# Antibody Fv mutations against a Chromobacterium DUF3144 domain-containing protein

Target, a DUF3144 domain-containing protein from Chromobacterium: MTSPSTLAKPPPAPSQEQQRLLSQTLDACAMAFNCFALLRSTLTALQSQTPPASHQYLLADLSIQVLDDYAARFQHLYAEVQQAPLEAVSETVTTEIPGA

Starting Fv, with heavy (HC) and light (LC) chains each numbered sequentially: VH: EVQLQQSGAELVKPGASVKLSCTASGFTITDYWMHWVKQRPEKGLEWIGRILSAYDYIKYDPKFQDKATITADTSSNTAYLQLSSLTSEDTAVYYCAGAQRKELDYWGQGTTLTVSS VL: DIQMTQSPASLSASVGETVTITCRASGNIDSELAWYQQKQGKSPQLLVYNANNLADGVPSRFSGSGSGTQYSLKINSLQPEDFGSYYCQHIYSSPFTFGGGTKLEIK

A model of the two together, with the target as the first chain:
């Protein structure tokens, strides 16, 4: 009398590799926030040394606007990754993260 | 002398679109951020967005992103605000403003928009 | 997004009195705050830039102050031409939101 072999794999649980990738993605977002914050402070300081309505003043202000726009996009990504269902990540091709 | 001359009052029906204009004299709009501001008596001043026409860079308040379209025509030194799918909530005075720094230094006279069935 | 909370919403005062209007930002705005005056039926006009600098032609009885998230506009010795509406606006990061406004009325 043979019992049916139940070799069914459980659904892919969040692996340690998946958890590491998600953590690395959150860390990359935090690095971007710090970079944008430093650049924003630098541009603000440079802008304070330029005359109003000058080309340099407008370029600094545009650059700050662009930094704020991308910071908001990374904040949105950070929030989505924190709330992502781990099952949805299990079928994706692993993307290598440069350096370390 | 800097002046911002806005187009005249508009009376429009719900569901229509309208395009308001703001023509600058005394400066070239490519050298300034041009802003648009909405005013309803019960809501005060609301920032809609701004354009830097030298780089065709436009930023909106998210609340207006599906309602408003800001454009500029540098050859006529004119900024535009287009409002779509008009409702009674769009009834307001609309101001254009120009900024030497970040503050709104120069204001147009305002355009009254009335959306009425 | 940074929200501006302006108070009071309305204020009654007599000529010669001193009044103070306040704005609180929901996050640090680094003194990148403007004050505007709007008289009945007119466009707004810049009064104060960078929190504490008077715009050209603004009388010295107006003063702005504050830092971080807390800002004030003070009007000493009110004159008849000072009655109207007042708005703060932050210009730190878009959207550049306004306070709800303060209507200053003669008592």
């Amino acid at each position: 009398m043979t019992s049916p072999s139940t070799l069914a794999k459980p659904p892919p649980a969040p692996s340690q590799e998946q958890q590491r990738l998600l953590s690395q993605t959150l860390d990359a977002c935090a690095m971007a926030f710090n970079c944008f914050a430093l650049l924003r402070s630098t541009l603000t300081a440079l802008q304070s040394q330029t005359p109003p309505a000058s080309h340099q003043y407008l370029l600094a202000d545009l650059s700050i606007q662009v930094l704020d726009d991308y910071a908001a996009r990374f904040q949105h990504l950070y929030a989505e990754v924190q709330q992502a269902p781990l099952e949805a990540v299990s079928e994706t091709v692993t993307t290598e993260i440069p350096g370390a | 002398e800097v002046q911002l001359q806005q187009s005249g009052a508009e009376l429009v029906k719900p569901g229509a679109s309208v395009k308001l204009s703001c023509t600058a004299s005394g400066f070239t709009i490519t050298d300034y951020w041009m802003h648009w501001v909405k005013q309803r008596p019960e809501k005060g001043l609301e920032w809609i967005g701004r354009i830097l026409s030298a780089y065709d860079y436009i930023k909106y308040d998210p609340k207006f992103q599906d309602k408003a379209t800001i454009t500029a025509d540098t050859s006529s030194n004119t900024a535009y605000l287009q409002l779509s799918s008009l409702t009674s909530e769009d009834t307001a005075v609309y101001y254009c403003a120009g900024a030497q720094r970040k503050e709104l230094d120069y204001w147009g006279q305002g355009t009254t928009l009335t959306v009425s069935s | 997004d940074i929200q501006m909370t302006q108070s009071p919403a309305s204020l009654s005062a007599s000529v010669g009195e001193t009044v103070t209007i306040t704005c609180r930002a929901s996050g640090n705005i680094d003194s990148e705050l403007a004050w505007y005056q709007q008289k009945q039926g007119k466009s707004p006009q810049l009064l104060v830039y960078n929190a504490n600098n008077l715009a050209d032609g603004v009388p010295s009885r107006f003063s702005g102050s504050g830092s971080g998230t807390q800002y004030s506009l003070k009007i000493n010795s009110l004159q008849p031409e000072d009655f109207g509406s007042y708005y703060c606006q932050h210009i730190y990061s878009s959207p550049f939101t306004f306070g709800g406004g303060t209507k200053l009325e003669i008592k």

All structures and binding effects here were predicted by computation, not measured.

## HC L52W/K59S and LC F96L

HC L52 rested against target L62, HC K59 contacted target Q65 and salt-bridged D69, and LC F96 grazed target Q65. The mutant came out far behind the starting reference in the prediction, with no reliable pose. Crowding by tryptophan or loss of the salt bridge may have contributed.

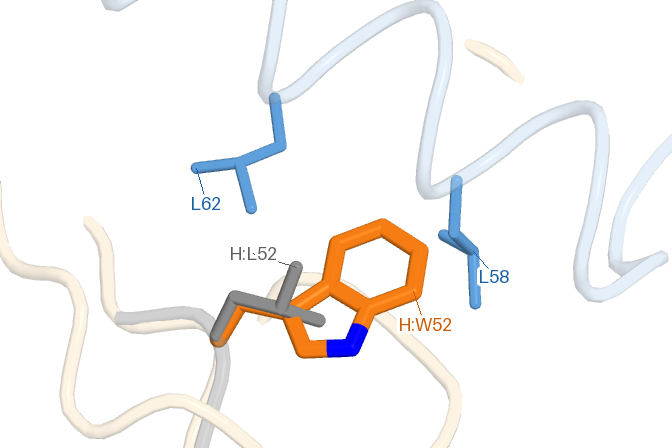
HC L52W overlaid on the earlier pose near target L58 and L62, with the old side chain gray, the new one orange and target residues blue. Dashes in these pictures mark polar contacts in a single prediction; the text counts only contacts that most of the models share.

## HC Y57L/Q100W and LC S93D

HC Y57 lay across target L62, Q65 and V66 and hydrogen-bonded to D69. HC Q100 met target A53 backbone to backbone, while LC S93 brushed target R40 and D68. The modelled interaction got much weaker, and no convincing complex emerged. Leucine cannot supply tyrosine's hydrogen bond, and the new aspartate might have repelled target D68.

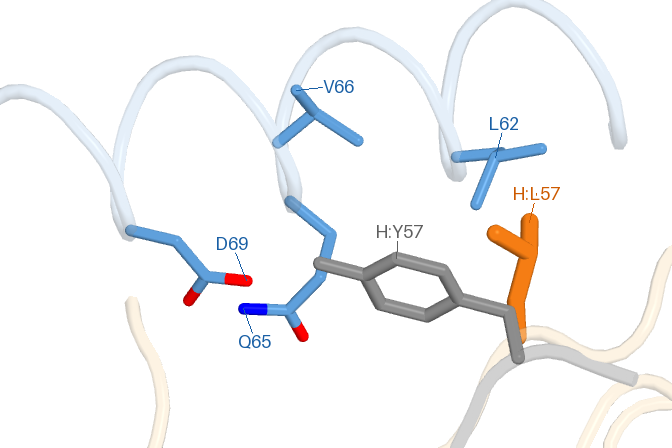
HC Y57L overlaid on the earlier pose, with target L62, Q65, V66 and D69.

## HC Y57L/R101E/K102L

Here HC Y57L joined two mutations in CDR-H3, where HC R101 leaned on target P52 and Y57 and HC K102 salt-bridged target D61. The prediction put this mutant far behind, its placement uncertain. Removing two positive charges and adding a negative one probably suited the acidic target helix poorly.

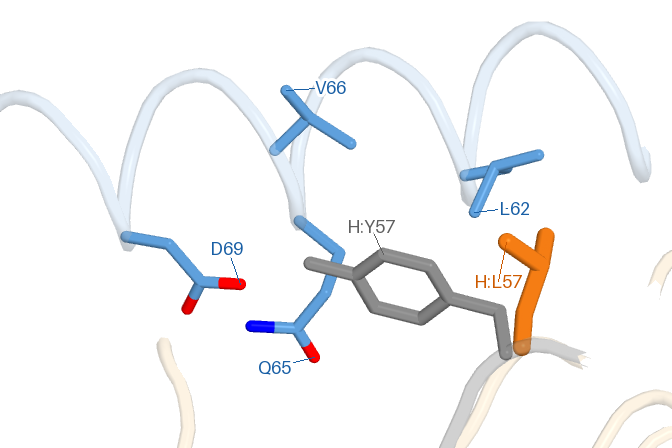
HC Y57L on the earlier pose beside target L62, Q65, V66 and D69.

## HC R50K and LC Y92L

HC R50 salt-bridged target D61 and hydrogen-bonded to Q65. LC Y92 lay against target R40 and bonded to it through the backbone. Predicted binding fell sharply, leaving no dependable pose. Lysine keeps the charge but lacks arginine's branched tip, which may be needed to reach both partners.

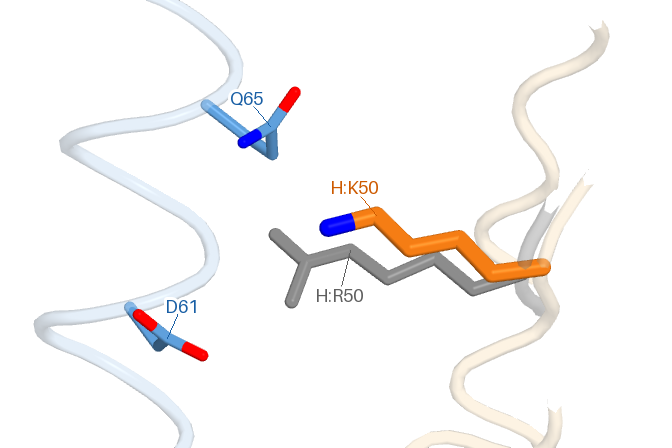
HC R50K with target D61 and Q65.

## HC L52G and LC S93H

HC L52 touched target L62, and LC S93 sat at the edge of target R40 and D68. This pair came out behind in the prediction. The histidine settled against target D68 and HC W33 gained contact with target L58 and D61, but the glycine made no lasting contact and HC K59 stopped packing against target D69. Glycine may have left CDR-H2 too flexible.

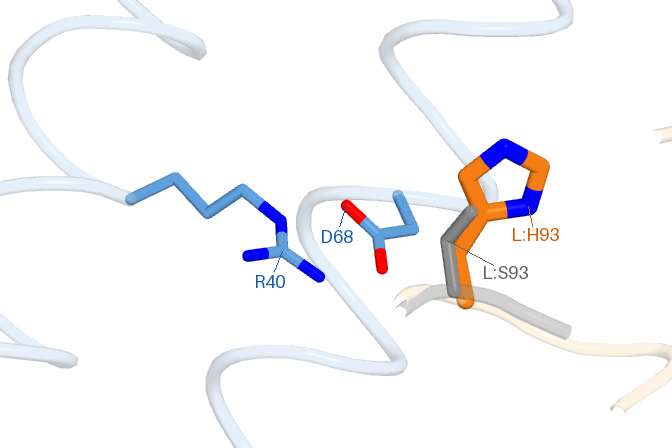
LC S93H with target R40 and D68.

## HC Q100T and LC Y92F/S93R

HC Q100 and LC Y92 held target A53 and R40, respectively, by packing and backbone hydrogen bonds, whereas LC S93 offered little. The modelled interaction got stronger, and this mutant became the reference.

Threonine and phenylalanine preserved the old contacts, as backbone bonds can survive a side-chain swap. LC R93 added a salt bridge to target D68, despite the nearby positive charge of target R40. That bridge plausibly helped, though no mutation was tested alone.

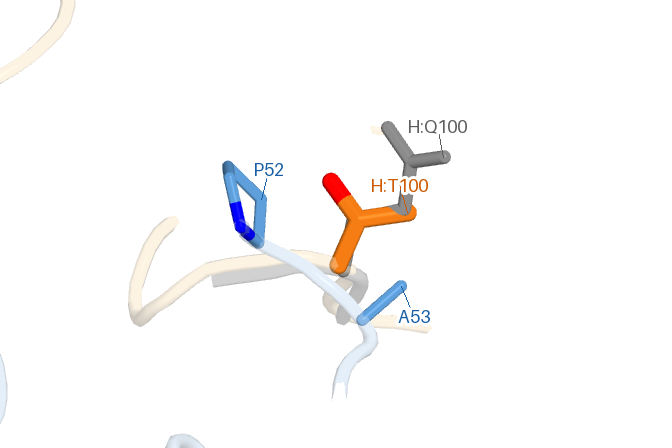
HC Q100T with target P52 and A53.

## HC Y32R/Y57L and LC E32L

HC Y32 rested on target A53, HC Y57 spanned target L62 through D69, and LC E32 skimmed target T44. The mutant trailed far behind in the prediction and found no trustworthy pose. HC Y57L had now accompanied this result with different partners, making it a likely culprit.

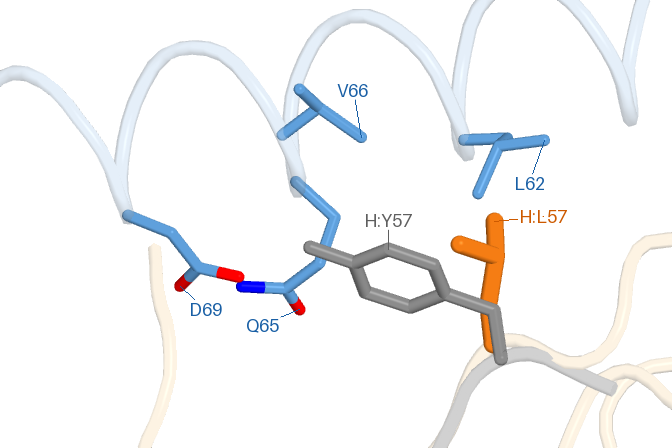
HC Y57L superimposed on the earlier pose near target L62, Q65, V66 and D69.

## HC Y55E/R101L

HC Y55 covered target L59 and L62, and HC R101 lay along target P52 and Y57. The modelled interaction weakened. Glutamate retained only target L62, and leucine only target P52. A charged group probably suited the leucine patch poorly, while leucine seemed too short to reach the target tyrosine.

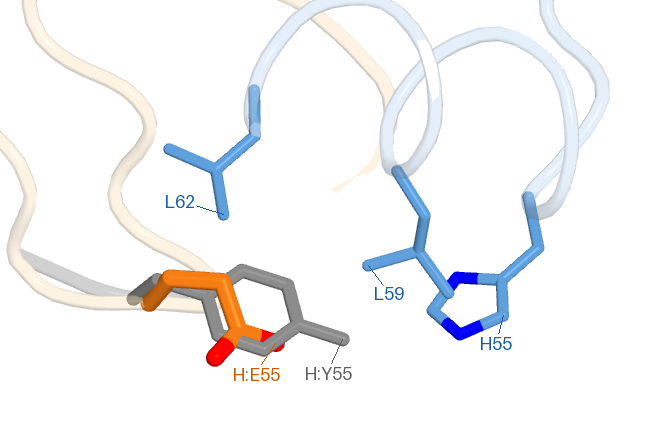
HC Y55E with target H55, L59 and L62.

## HC Y32F/L52A

HC Y32 touched target A53, while HC L52 now contacted target L58 and L62. The pair came out ahead in the prediction and was carried forward as the reference.

Phenylalanine kept the target A53 contact, and alanine only grazed target L58. The gains appeared elsewhere: HC D31 and the HC T30 backbone hydrogen-bonded to target H55, and HC W33 packed against target D61. Trimming the leucine may have let CDR-H1 settle closer without glycine's flexibility, but the two mutations were not separated.

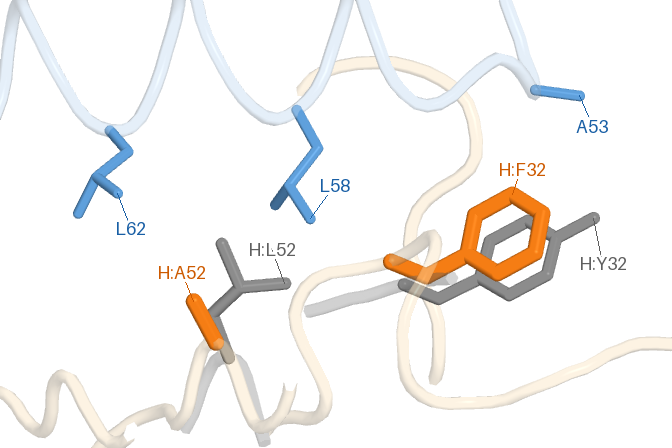
HC Y32F/L52A with target A53, L58 and L62.

## LC F92G/S94P

LC F92 lay against target R40 with a backbone hydrogen bond, and LC S94 hydrogen-bonded to target Q65. The prediction placed this mutant behind. Glycine lost steady contact, and proline touched target Q65 without bonding to it. HC W33 and K59 also lost some packing, suggesting that CDR-L3 helped position the whole Fv.

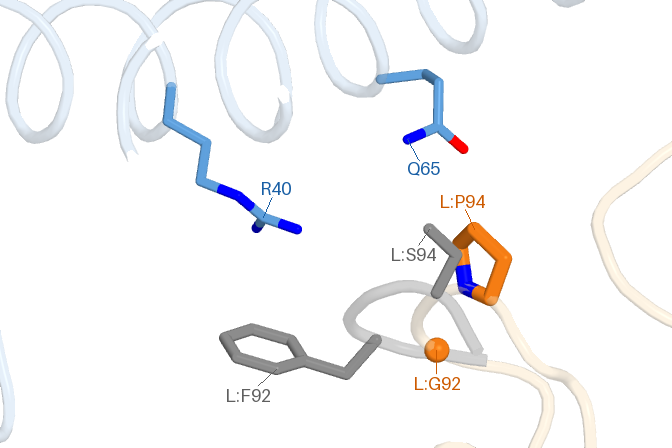
LC F92G/S94P with target R40 and Q65.

## HC T30Y/W33S

The HC T30 backbone bonded to target H55. HC W33 contacted target L58, D61, L62 and Q65, hydrogen-bonding to D61. Modelled binding became much weaker.

The tyrosine packed against target H55, but serine scarcely reached target L58. Although HC A52 and Y55 picked up leucine contacts, HC R50 and Y57 lost their hydrogen bonds to target Q65 and D69. Removing the central indole likely unsettled its neighbors.

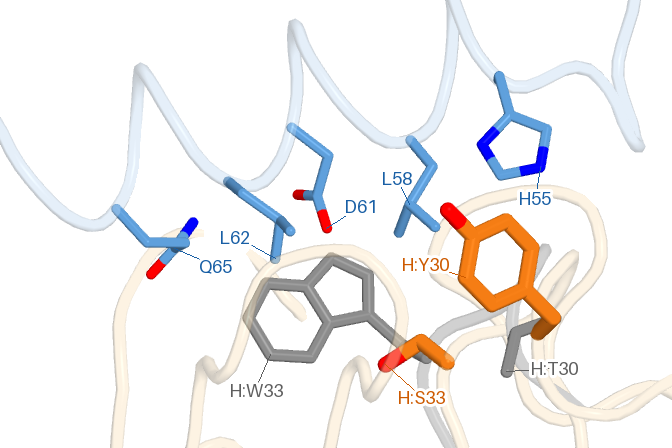
HC W33S/T30Y with target H55, L58, D61, L62 and Q65.

## HC F32I/K59Y and LC F92Y

HC F32 touched target A53, HC K59 contacted target Q65 and salt-bridged D69, and LC F92 held target R40. This combination fell behind in the prediction. Isoleucine and the restored LC tyrosine kept their contacts, but HC Y59 retained only target Q65. The missing salt bridge was a likely cost, alongside the lost bond from HC D31 to target H55.

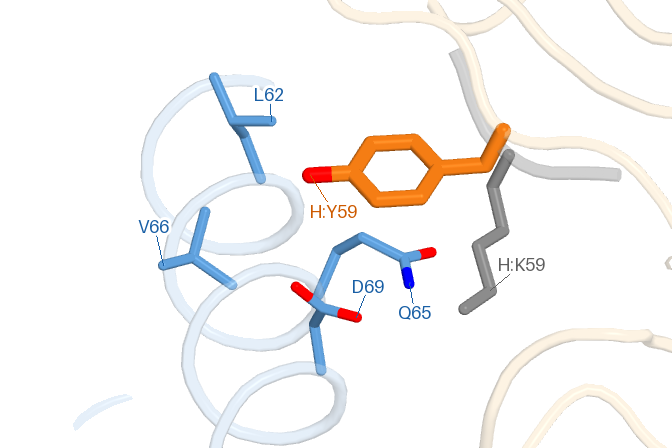
HC K59Y with target L62, Q65, V66 and D69.

## HC Y57N/K102L

HC Y57 covered target L62 and V66 and bonded to D69, while HC K102 paired with target D61. The modelled interaction got far weaker, with no credible pose. Asparagine probably offered too little hydrophobic surface, and leucine could not pair with an aspartate.

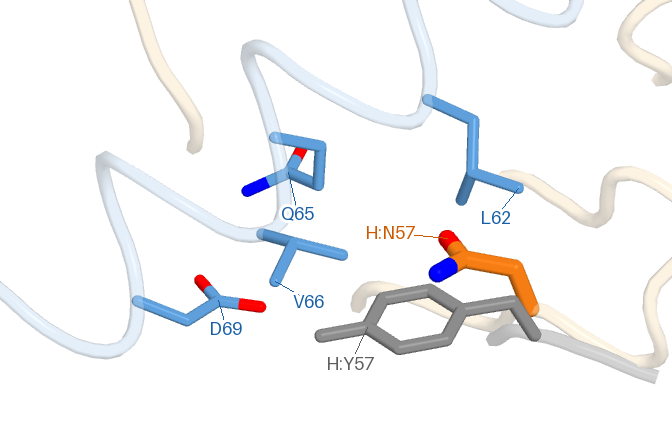
HC Y57N overlaid on the earlier pose, with target L62, Q65, V66 and D69.

## HC W33V/R50Q

Both HC W33 and HC R50 engaged target D61 and Q65, and the tryptophan also covered target L58 and L62. The mutant finished far behind in the prediction. Valine made only glancing contacts, and glutamine kept the target Q65 hydrogen bond without the salt bridge. Losing both bonds to target D61, along with the indole's packing, probably explained much of the drop.

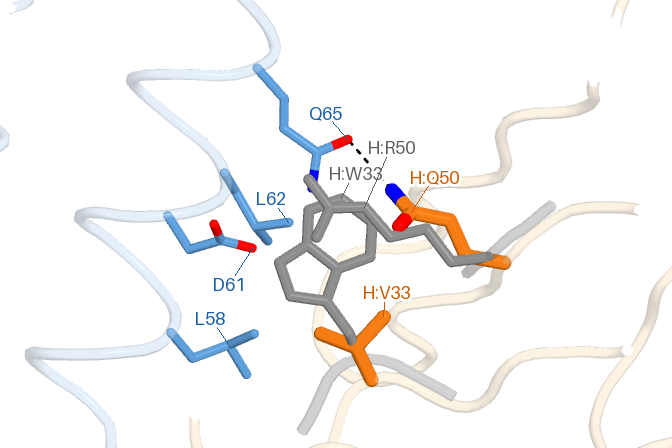
HC W33V/R50Q with target L58, D61, L62 and Q65.

## HC Y57W/R101K

HC Y57 combined packing on target L62 and V66 with a bond to D69, and HC R101 touched target P52 and Y57. The modelled interaction got weaker. Both replacements preserved that packing, but the target D69 hydrogen bond vanished and HC K102 packed less against target D61. An aromatic ring seemed enough to hold the pose, with tyrosine's hydroxyl perhaps adding more.

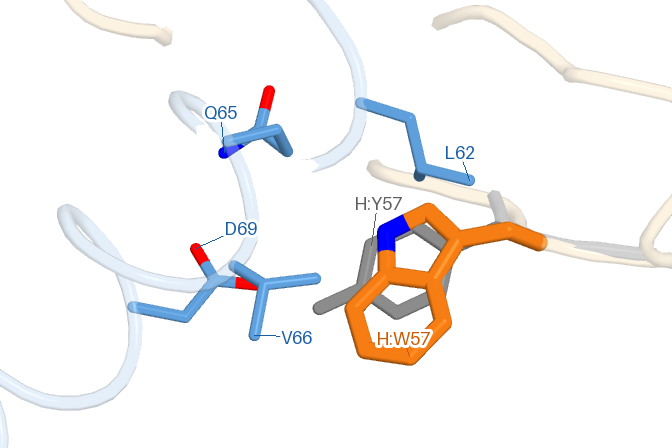
HC Y57W with target L62, Q65, V66 and D69.

## HC F32D/R50K/R101K

HC F32 rested on target A53, HC R50 linked target D61 and Q65, and HC R101 lay against target P52 and Y57. The prediction left this mutant far behind.

HC K101 kept its contacts, but aspartate only brushed target A53 and L58, and HC K50 bonded to target Q65 without bridging to D61. Hydrogen bonds from HC D31 and LC S94 also disappeared. Again, charge alone seemed unable to replace arginine's geometry at HC position 50.

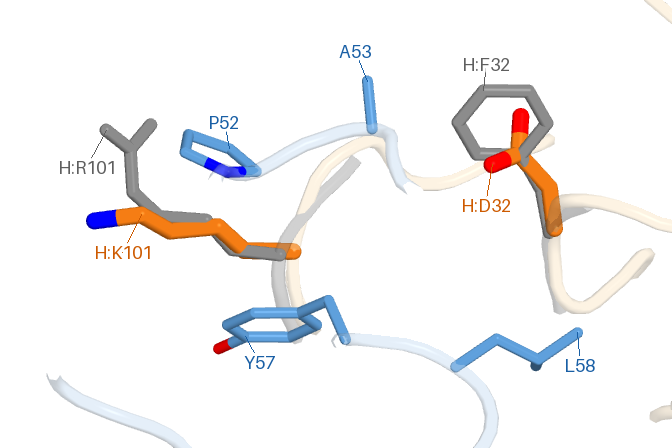
HC R101K/F32D with target P52, A53, Y57 and L58.

## What the predictions favored for this target

The best design carried HC Y32F/L52A/Q100T and LC Y92F/S93R. It came out far ahead of the start in the prediction, with moderate confidence in its interface.

Final sequence: VH: EVQLQQSGAELVKPGASVKLSCTASGFTITDFWMHWVKQRPEKGLEWIGRIASAYDYIKYDPKFQDKATITADTSSNTAYLQLSSLTSEDTAVYYCAGATRKELDYWGQGTTLTVSS VL: DIQMTQSPASLSASVGETVTITCRASGNIDSELAWYQQKQGKSPQLLVYNANNLADGVPSRFSGSGSGTQYSLKINSLQPEDFGSYYCQHIFRSPFTFGGGTKLEIK

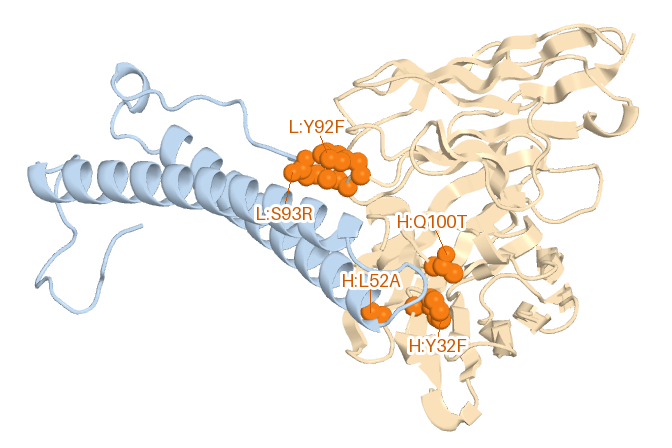
The final complex, with the target pale blue, the binder pale orange and side chains that differ from the start as orange spheres.

The predictions favored aromatic side chains over the helix face formed by target L58, L59, L62 and V66, supplied by HC W33, Y55 and Y57, with a small alanine at HC position 52. They also favored positive partners for the target's aspartates: HC R50 and K102 for D61, LC R93 for D68, and HC K59 for D69.

Around that core, the preferred design had HC T30 and D31 bonding to target H55, HC F32 and T100 on target A53, and HC R101 along target P52 and Y57. LC F92 held target R40, and LC S94 bonded to target Q65.

Although mutations were always combined, the predictions argued against shrinking HC W33, replacing HC Y57 or R50 even conservatively, removing the salt-bridging lysines, placing acids against nonpolar patches, and putting glycine at HC position 52 or LC position 92.